An arginine on a loop of Arabidopsis thaliana EXORDIUM-like 6 (EXL6) stood out in the site targeted here, meeting a 98-residue minibinder through packing, hydrogen bonding and a salt bridge. All structures were computer models, and every effect on binding was predicted from them rather than measured.

Target sequence: REPPSQIPNGTLDLSLLWYGQFTPTQKERVHDFIESLNFDAKEGLDPKVSAWWKVVESYQERFEVKDIYRQKKSNRTVAPRIKVKVVRSYVDEKMKYGKELTMGNGEKLVETAIGNMSKVVPVVLLSAQVRAHGVGFCDGTCQHNALAKIKGQKEPRRYIMVSNPEVECPGECAWPFHTADKGPRGMTYQPASGEVGADALVIQLATGLADLATNPDLTKSLFKSETTPYNDDVKKNHESSSMYIVDPATKCTRVFGSGAFPGFTGRIRVDPITGGAFNSHGINHLKFLIPSIWDPKTKSCWTPM

Starting binder: DKITVTVRVTDEGRTKTFKFTVDSPEEMRRIMERIREIIEEMNPREVEITIHTSDPELAFKFALEMVEMFRRMGFTRIYITYRITNGKLTVEVEGERD

Computed backbone of the complex, before any changes:
């Protein structure tokens, strides 16, 4: 039997596993962000988080769509919508495997997040003080989009693991809400939620979701590009000469607005009430700062502004 | 080390431009006060402040202080934009209000 599609019929069902302790704001922010991906009501404020998600959805036009990986060419002229839902939220405050996760223990958390659900994407969120080894956190990566072999299943399962952006390597993973590891010193913005750990977590989760949804061929280059402009990776991957080469959100790391360059976010807005930096709106007029994503139509990082 | 600050104020499609050139960062406080005075006197709906400098940390500090000024003055849409042109940093702070 073929394994179940993880994006069946245009839906993306997430099973969240919160490993360690998180603030109420962190949990609310993640849930609000996910709901905002689906929010396209006319009365909503622009630019919308869902407009960013539509760029992610547009990758369906460039893939042959068949089940979850769409290896065959599609005749579609308009990309199907991808509705994102949280179908389970599991909390492990006691940290069953401790604060230092091996790859194997990380895969056991993925298995726990899956449970007996055949059509979910597990998302493991790591709290402060948790370190996950072997995935490259703090060495160019702040989220891990991968495949895990699950006990009792023949086909591996896709998952996302998100590092704690505030404590482990905040200059890399909480930027621009923390001083950057490189570039001008002293430059930081205020998080729109009031918590660095909440808004930075949204940035990293957004990257992971976008890379999962846009890169159906996980066996190629998921963990390769951590630095260079998207075009450099195209030259290294002979198969990408067709359409896609890499993880489109990861290629636009640290780009938040037009005109971005190393050390500078590009164009962003500032909320006059809170002082928080943002580039998009979600449900309930909430403001989010979300990362860019590679747009294959323009061959550049798409930005809300 | 020449620092150029351009202030564009716009109301009902009409734009007036003010330029300031200073030789040192120590004079930036004076420029900020002059900008405040211009905005108070002209009461514009749109303001664009452009900073040209080779010192990115000074440019960011100046930009964030202009953001705070715009917040206090009731601007409801506040943007920060960055550009590199011919190897020089330009930072723009824009404020709009109804």
């Amino acid at each position: 039997r073929e394994p179940p599609s993880q994006i069946p019929n245009g839906t993306l069902d997430l099973s969240l596993l919160w490993y360690g302790q998180f603030t109420p704001t962190q949990k609310e922010r993640v849930h609000d962000f996910i709901e905002s991906l689906n929010f396209d009501a006319k009365e909503g404020l622009d630019p919308k988080v869902s407009a960013w998600w539509k760029v992610v959805e547009s990758y369906q036009e460039r893939f042959e769509v068949k089940d979850i990986y769409r290896q065959k060419k599609s005749n579609r002229t308009v990309a199907p919508r991808i509705k994102v839902k949280v179908v389970r939220s599991y909390v492990d405050e006691k940290m069953k495997y401790g604060k230092e996760l091996t790859m194997g223990n990380g895969e056991k958390l993925v298995e726990t997040a899956i449970g007996n659900m055949s059509k979910v994407v597990p998302v493991v969120l790591l709290s402060a003080q948790v370190r996950a080894h072997g995935v490259g956190f703090c060495d160019g990566t702040c989220q891990h989009n991968a495949l895990a072999k699950i006990k009792g299943q023949k086909e591996p399962r896709r998952y996302i693991m998100v590092s704690n952006p505030e404590v482990e390597c905040p200059g890399e993973c909480a930027w621009p809400f923390h001083t950057a590891d490189k570039g001008p010193r002293g430059m930081t913005y205020q998080p729109a939620s009031g918590e660095v750990g909440a808004d930075a977590l949204v940035i990293q989760l957004a990257t992971g979701l976008a890379d999962l949804a846009t890169n159906p061929d996980l066996t190629k280059s998921l963990f390769k590009s951590e630095t260079t402009p998207y075009n450099d990776d195209v030259k290294k991957n002979h198969e990408s000469s067709s359409m896609y080469i890499v993880d489109p959100a990861t290629k636009c790391t640290r780009v938040f607005g037009s005109g971005a360059f190393p050390g500078f976010t590009g164009r962003i807005r500032v909320d006059p009430i809170t002082g928080g930096a943002f580039n998009s709106h979600g449900i309930n007029h909430l403001k989010f700062l979300i990362p860019s994503i590679w747009d294959p139509k323009t061959k550049s990082c798409w930005t809300p502004m | 080390d020449k620092i150029t600050v351009t202030v564009r104020v716009t109301d009902e499609g009409r734009t007036k431009t003010f330029k300031f050139t200073v030789d040192s960062p120590e004079e930036m406080r004076r420029i900020m006060e002059r900008i405040r005075e211009i905005i108070e006197e002209m009461n514009p709906r749109e303001v664009e402040i452009t900073i040209h400098t080779s010192d990115p940390e000074l440019a960011f500090k100046f930009a964030l202080e202009m953001v705070e000024m715009f917040r206090r003055m009731g601007f409801t849409r506040i943007y920060i934009t960055y550009r590199i042109t011919n190897g020089k940093l330009t930072v723009e702070v824009e404020g709009e209000r109804d």

In the starting model, binder strand 4 paired with a target strand, with Ile78 and Ile80 forming backbone hydrogen bonds to target Val270 and Ile268. The arginine, Arg267, met binder Tyr79, Thr81 and Glu94. Binder Tyr82, Ile84 and Leu89 covered a patch formed by target Phe261 and Phe264, while helix 2 ran from the target's Pro184–Tyr189 loop to its Pro272.

## Mutant 1: R77W

The affinity of the R77W mutant was estimated to be probably lower than that of the starting design. On strand 4, Arg77 had only grazed target Arg269. Tryptophan packed against it, and the backbone of binder Thr76 gained a hydrogen bond to the same arginine. These additions did not explain the likely loss, and the replacement was dropped.

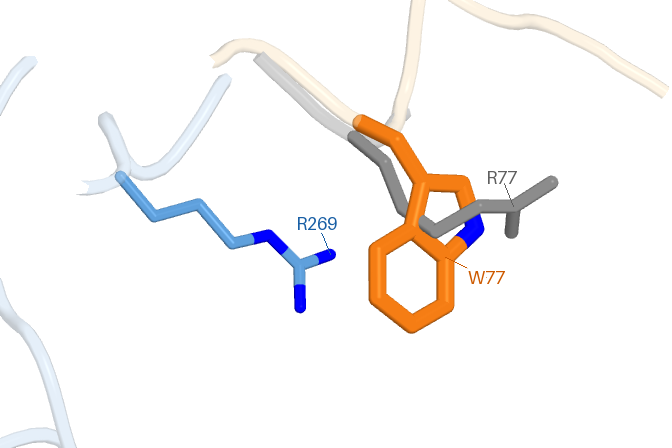
R77W beside target Arg269, with the old side chain in gray, the new one in orange and the target in blue. Throughout, dashed lines are the polar contacts of just the one model drawn; the description keeps to bonds found in a majority of the models.

## Mutant 2: F60M/R83K

No appreciable effect on affinity was expected from F60M/R83K. On helix 2, Phe60 had rested on target Met187, and the flexible methionine also reached Gly186 and Thr188. Position 83 stayed at the fringe of target Phe261. Binder Tyr82 gained contact with Phe261 but lost its hydrogen bond to target Tyr189, and Thr81 stopped packing against target Arg267. Gains and losses may have cancelled, and neither replacement was kept.

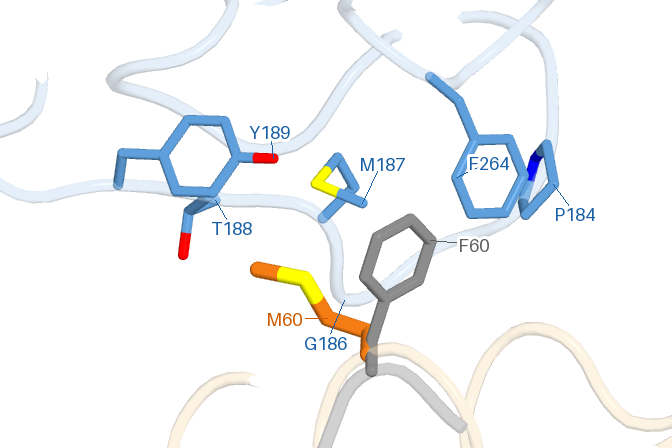
F60M among target Pro184, Gly186, Met187, Thr188, Tyr189 and Phe264.

## Mutant 3: R83K

On this prediction, R83K alone left binding about the same. Lysine preserved the positive charge on strand 4 and, like arginine, merely brushed target Phe261, which suggested a peripheral position. The starting design remained the best so far.

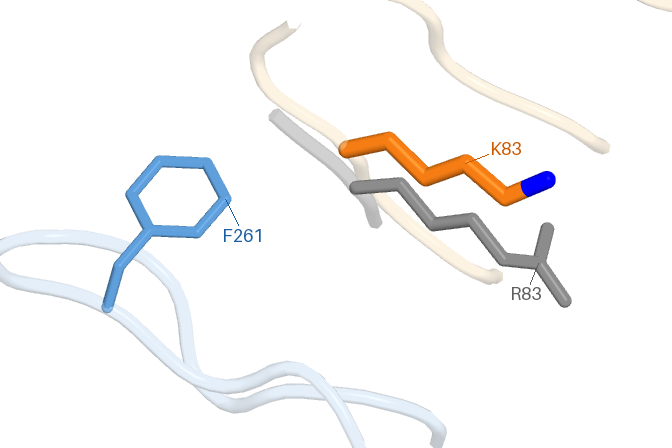
R83K near target Phe261.

## Mutant 4: I78Y/I80E

With I78Y/I80E, the starting design was predicted to remain by far the better binder. Both isoleucines had packed along the paired strand, Ile78 against target Val270 and Pro272, and Ile80 against Ile268 and Val270. The mutant could not be placed reliably on the target. A bulky ring and a charge plausibly suited this nonpolar surface poorly, although their effects were not separated.

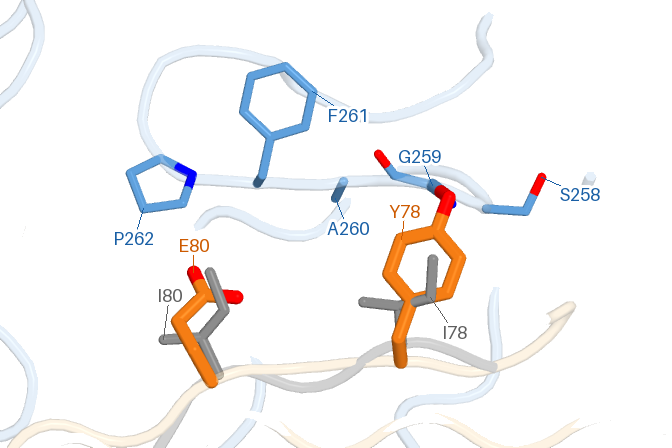
I78Y/I80E with the old binder superimposed on the new pose, beside target Ser258 to Pro262.

## Mutant 5: L64M

Binding was expected to increase with L64M. On helix 2, leucine had lightly touched target Thr188, and methionine made similarly faint contact with Tyr189. Binder Tyr82 gained packing against target Phe261, but it had also done so in mutants that brought no benefit, so the contacts left the gain unexplained. This became the best design so far.

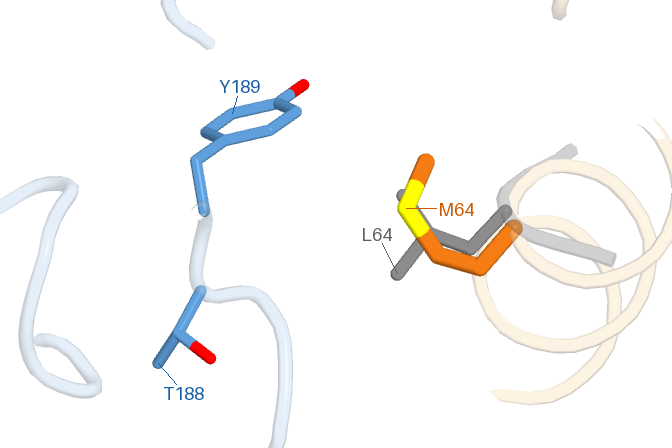
L64M beside target Thr188 and Tyr189.

## Mutant 6: R71F/Y79D/T81E

Per the model, R71F/Y79D/T81E severely impaired recognition of the target, and no dependable pose emerged. Arg71 on helix 2 had donated hydrogen bonds to the backbone of target Pro272 and Ile273, which a phenylalanine side chain cannot do. Tyr79 had lain against target Arg267, Arg269 and Met305, and Thr81 had hydrogen-bonded to Arg267. Acids might seem suited to these arginines, but any attraction apparently failed to offset the combined losses. The set was discarded.

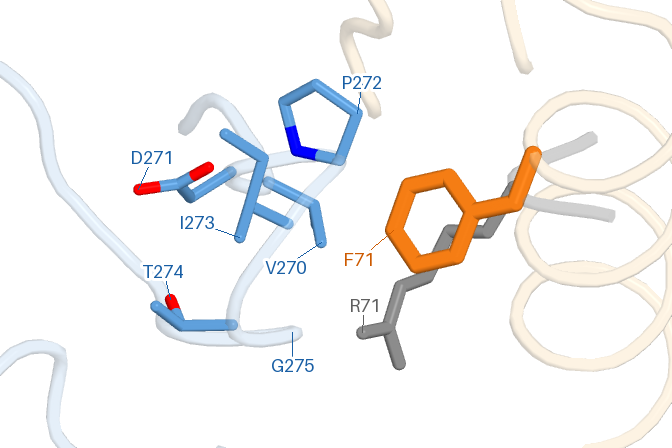
R71F beside target Val270 to Gly275.

## Mutant 7: F60L/R71Y/Y82W

The affinity of F60L/R71Y/Y82W was estimated to be far below that of the best design so far. Phe60 had covered target Gly186 to Tyr189, Arg71 had held the target's Pro272 loop, and Tyr82 had fitted against target Met187, Phe261 and Phe264. The new placement was too uncertain to interpret. Loss of Arg71, shared with the previous mutant, was one possible cause, and crowding by tryptophan another. None of the replacements was retained.

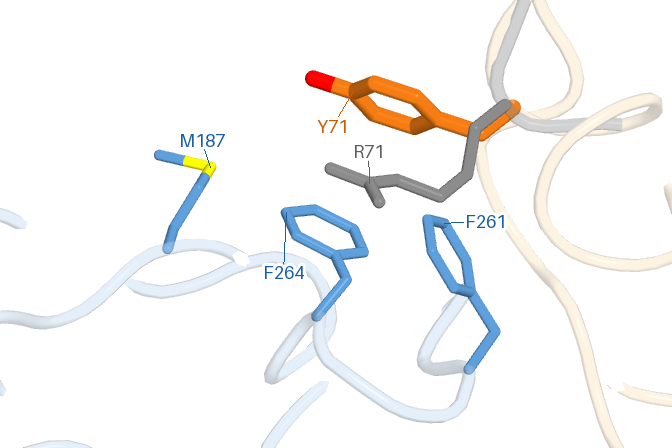
R71Y with the old binder superimposed on the new pose, showing target Met187, Phe261 and Phe264.

## Mutant 8: M64L/V67A/Y82F

The predicted effect of M64L/V67A/Y82F on affinity was slightly beneficial. The restored Leu64 packed against target Tyr189, and the smaller Ala67 on helix 2 still reached target Val270. Phe82 kept the tyrosine's contacts with target Met187, Phe261 and Phe264, nonpolar neighbors that may have had little use for a hydroxyl. Binder Arg71 added a hydrogen bond to the backbone of target Asp271. No single replacement could be credited, and all three were carried forward.

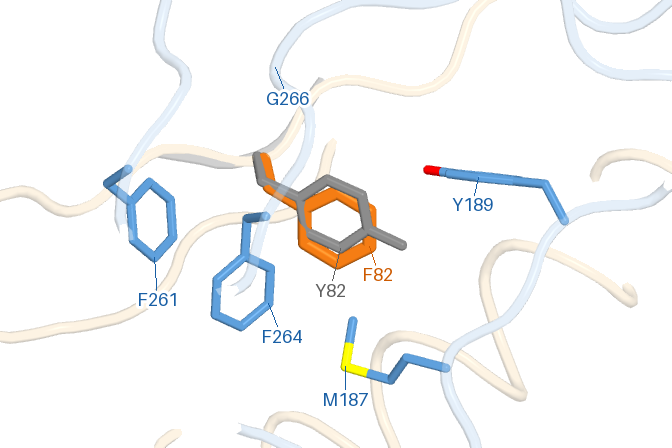
Y82F among target Met187, Tyr189, Phe261, Phe264 and Gly266.

## Mutant 9: K61M

As modelled, K61M made binding essentially no different. Neither lysine nor methionine at this helix 2 position made lasting contact with the target, so the more hydrophobic side chain presumably had nothing to bury. Lys61 was kept.

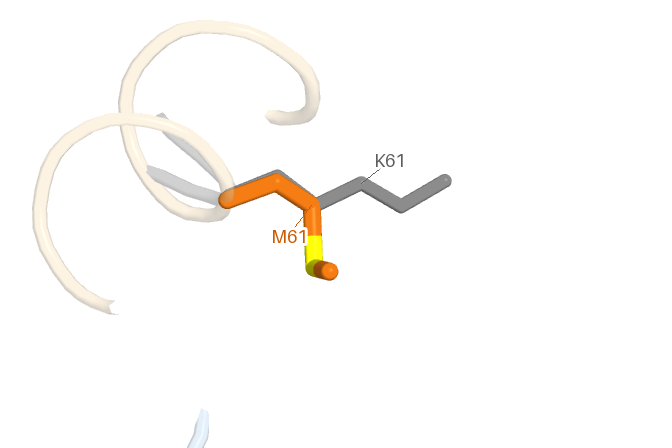
K61M, with no target residue close enough to be drawn.

## Mutant 10: F60E

The F60E mutant was predicted to roughly match the best design so far. Glutamate kept contact with target Met187, gave up Thr188 and Tyr189, and formed a salt bridge with target Arg185, as did binder Glu57. Binder Leu64, Arg71 and Thr81 also lost interactions. Charge pairing may have compensated for reduced packing, but the replacement was not adopted.

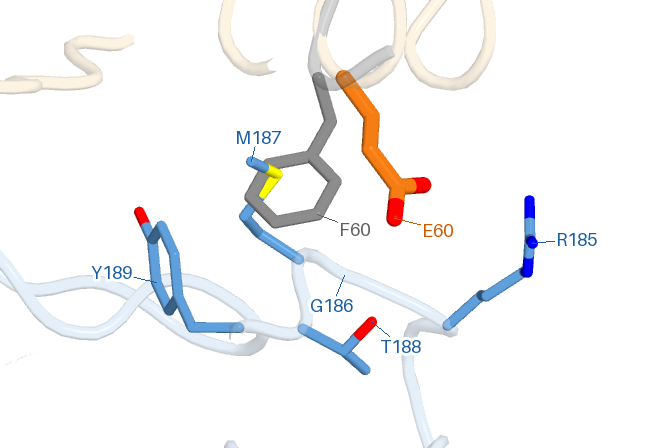
F60E beside target Arg185 to Tyr189.

## Mutant 11: F60M/L64M/R77W

Binding was expected to decrease with F60M/L64M/R77W. Met60 added target Gly186 to the phenylalanine's contacts, Met64 stayed on target Tyr189, and Trp77 leaned on target Arg269, while binder Thr81 lost its packing against Arg267. Tryptophan was a suspect, having probably been unfavorable alone, but the contacts gave no clear cause. The mutant was set aside.

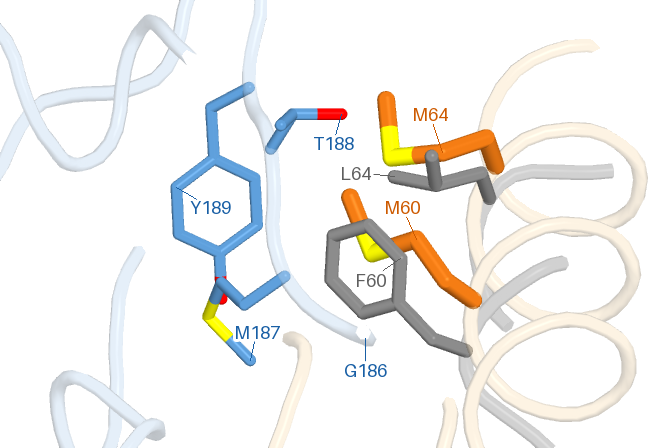
F60M and L64M beside target Gly186 to Tyr189.

## Mutant 12: F60M/R77E/F82I

Per the model, F60M/R77E/F82I enhanced recognition of the target. Position 60 exchanged target Met187 and Thr188 for Pro184 while keeping Tyr189. The branched Ile82 held target Phe261 and Phe264 but released Met187, which binder Lys61 now contacted. Glu77 only skimmed target Arg269, although reversing the charge may have relieved repulsion. The contributions could not be separated, and all three replacements entered the best design so far.

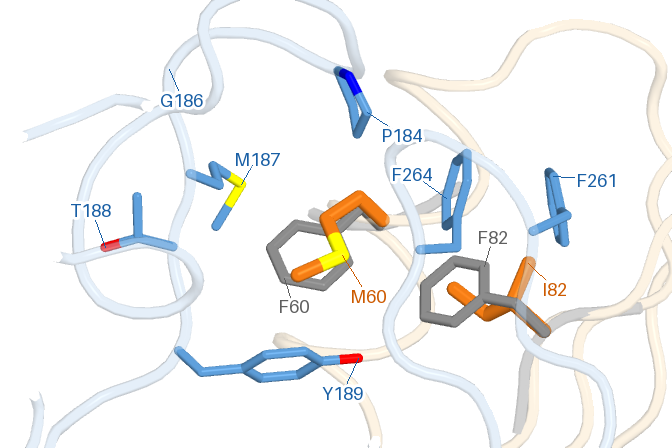
F60M and F82I among target Pro184, Met187, Tyr189, Phe261 and Phe264.

## Mutant 13: L64S/R83A

The affinity of L64S/R83A was estimated to be lower than that of the best design so far. Leu64 had by now settled against target Met187, Thr188 and Tyr189, whereas the small, polar serine made no persistent contact. Binder Pro56 and Glu57 also lost interactions, while position 83 remained marginal beside target Phe261. A looser helix 2 was the likelier explanation, though untested alone, and both replacements were dropped.

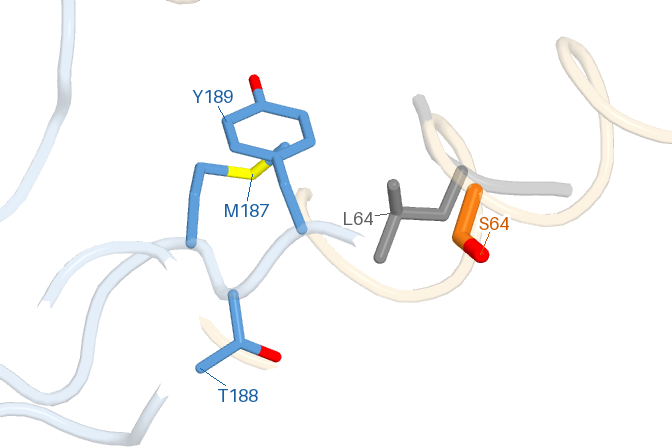
L64S beside target Met187, Thr188 and Tyr189.

## Mutant 14: L89M

Little effect on affinity was expected from L89M. On strand 5, leucine had contacted target Phe261, and methionine reached Phe264 as well, as did binder Met60. Either nonpolar side chain seemed adequate for this aromatic patch, and Leu89 was retained.

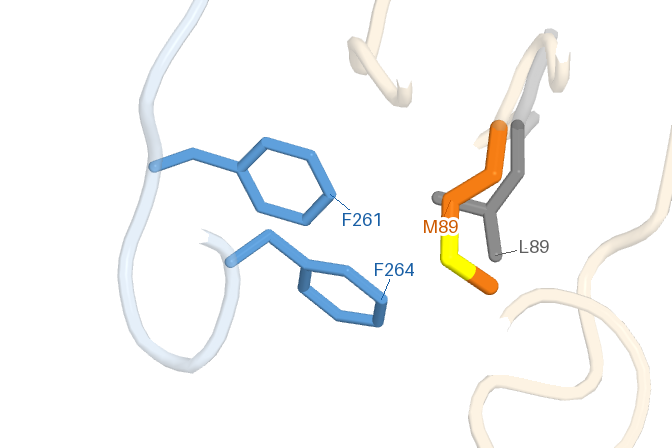
L89M beside target Phe261 and Phe264.

## Final design and target preferences

The best design overall was mutant 12, which differed from the start by F60M/V67A/R77E/Y82I. It was predicted to bind far better than the starting design, with a confidently modelled interface.

Final binder: DKITVTVRVTDEGRTKTFKFTVDSPEEMRRIMERIREIIEEMNPREVEITIHTSDPELAMKFALEMAEMFRRMGFTEIYITIRITNGKLTVEVEGERD

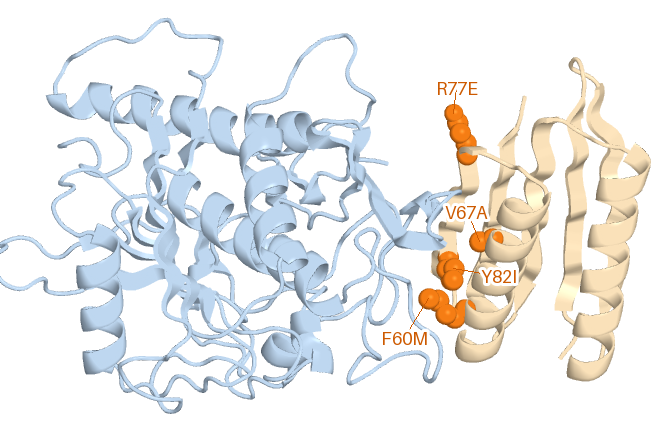
The final complex, with the target in pale blue, the binder in pale orange and side chains that differ from the start as orange spheres.

The predictions favored a binder that paired with the target strand through nonpolar Ile78 and Ile80 and hydrogen-bonded to the backbone of target Asp271 to Ile273 through Arg71. They also favored keeping binder Tyr79 and Thr81 around target Arg267, alongside the untested Glu94 salt bridge. Combined replacements that removed Arg71 or put acids at positions 79 to 81 were the clearest changes to avoid.

Target Phe261 and Phe264 were best served by nonpolar side chains at binder positions 82, 84 and 89, with no need for a ring at 82. On helix 2, the models favored leucine or methionine at 64, accepted alanine at 67, and tolerated phenylalanine, methionine or glutamate at 60. At position 77, glutamate belonged to the best combination, whereas tryptophan appeared unfavorable despite its closer packing, so added contact alone was a poor guide to predicted affinity.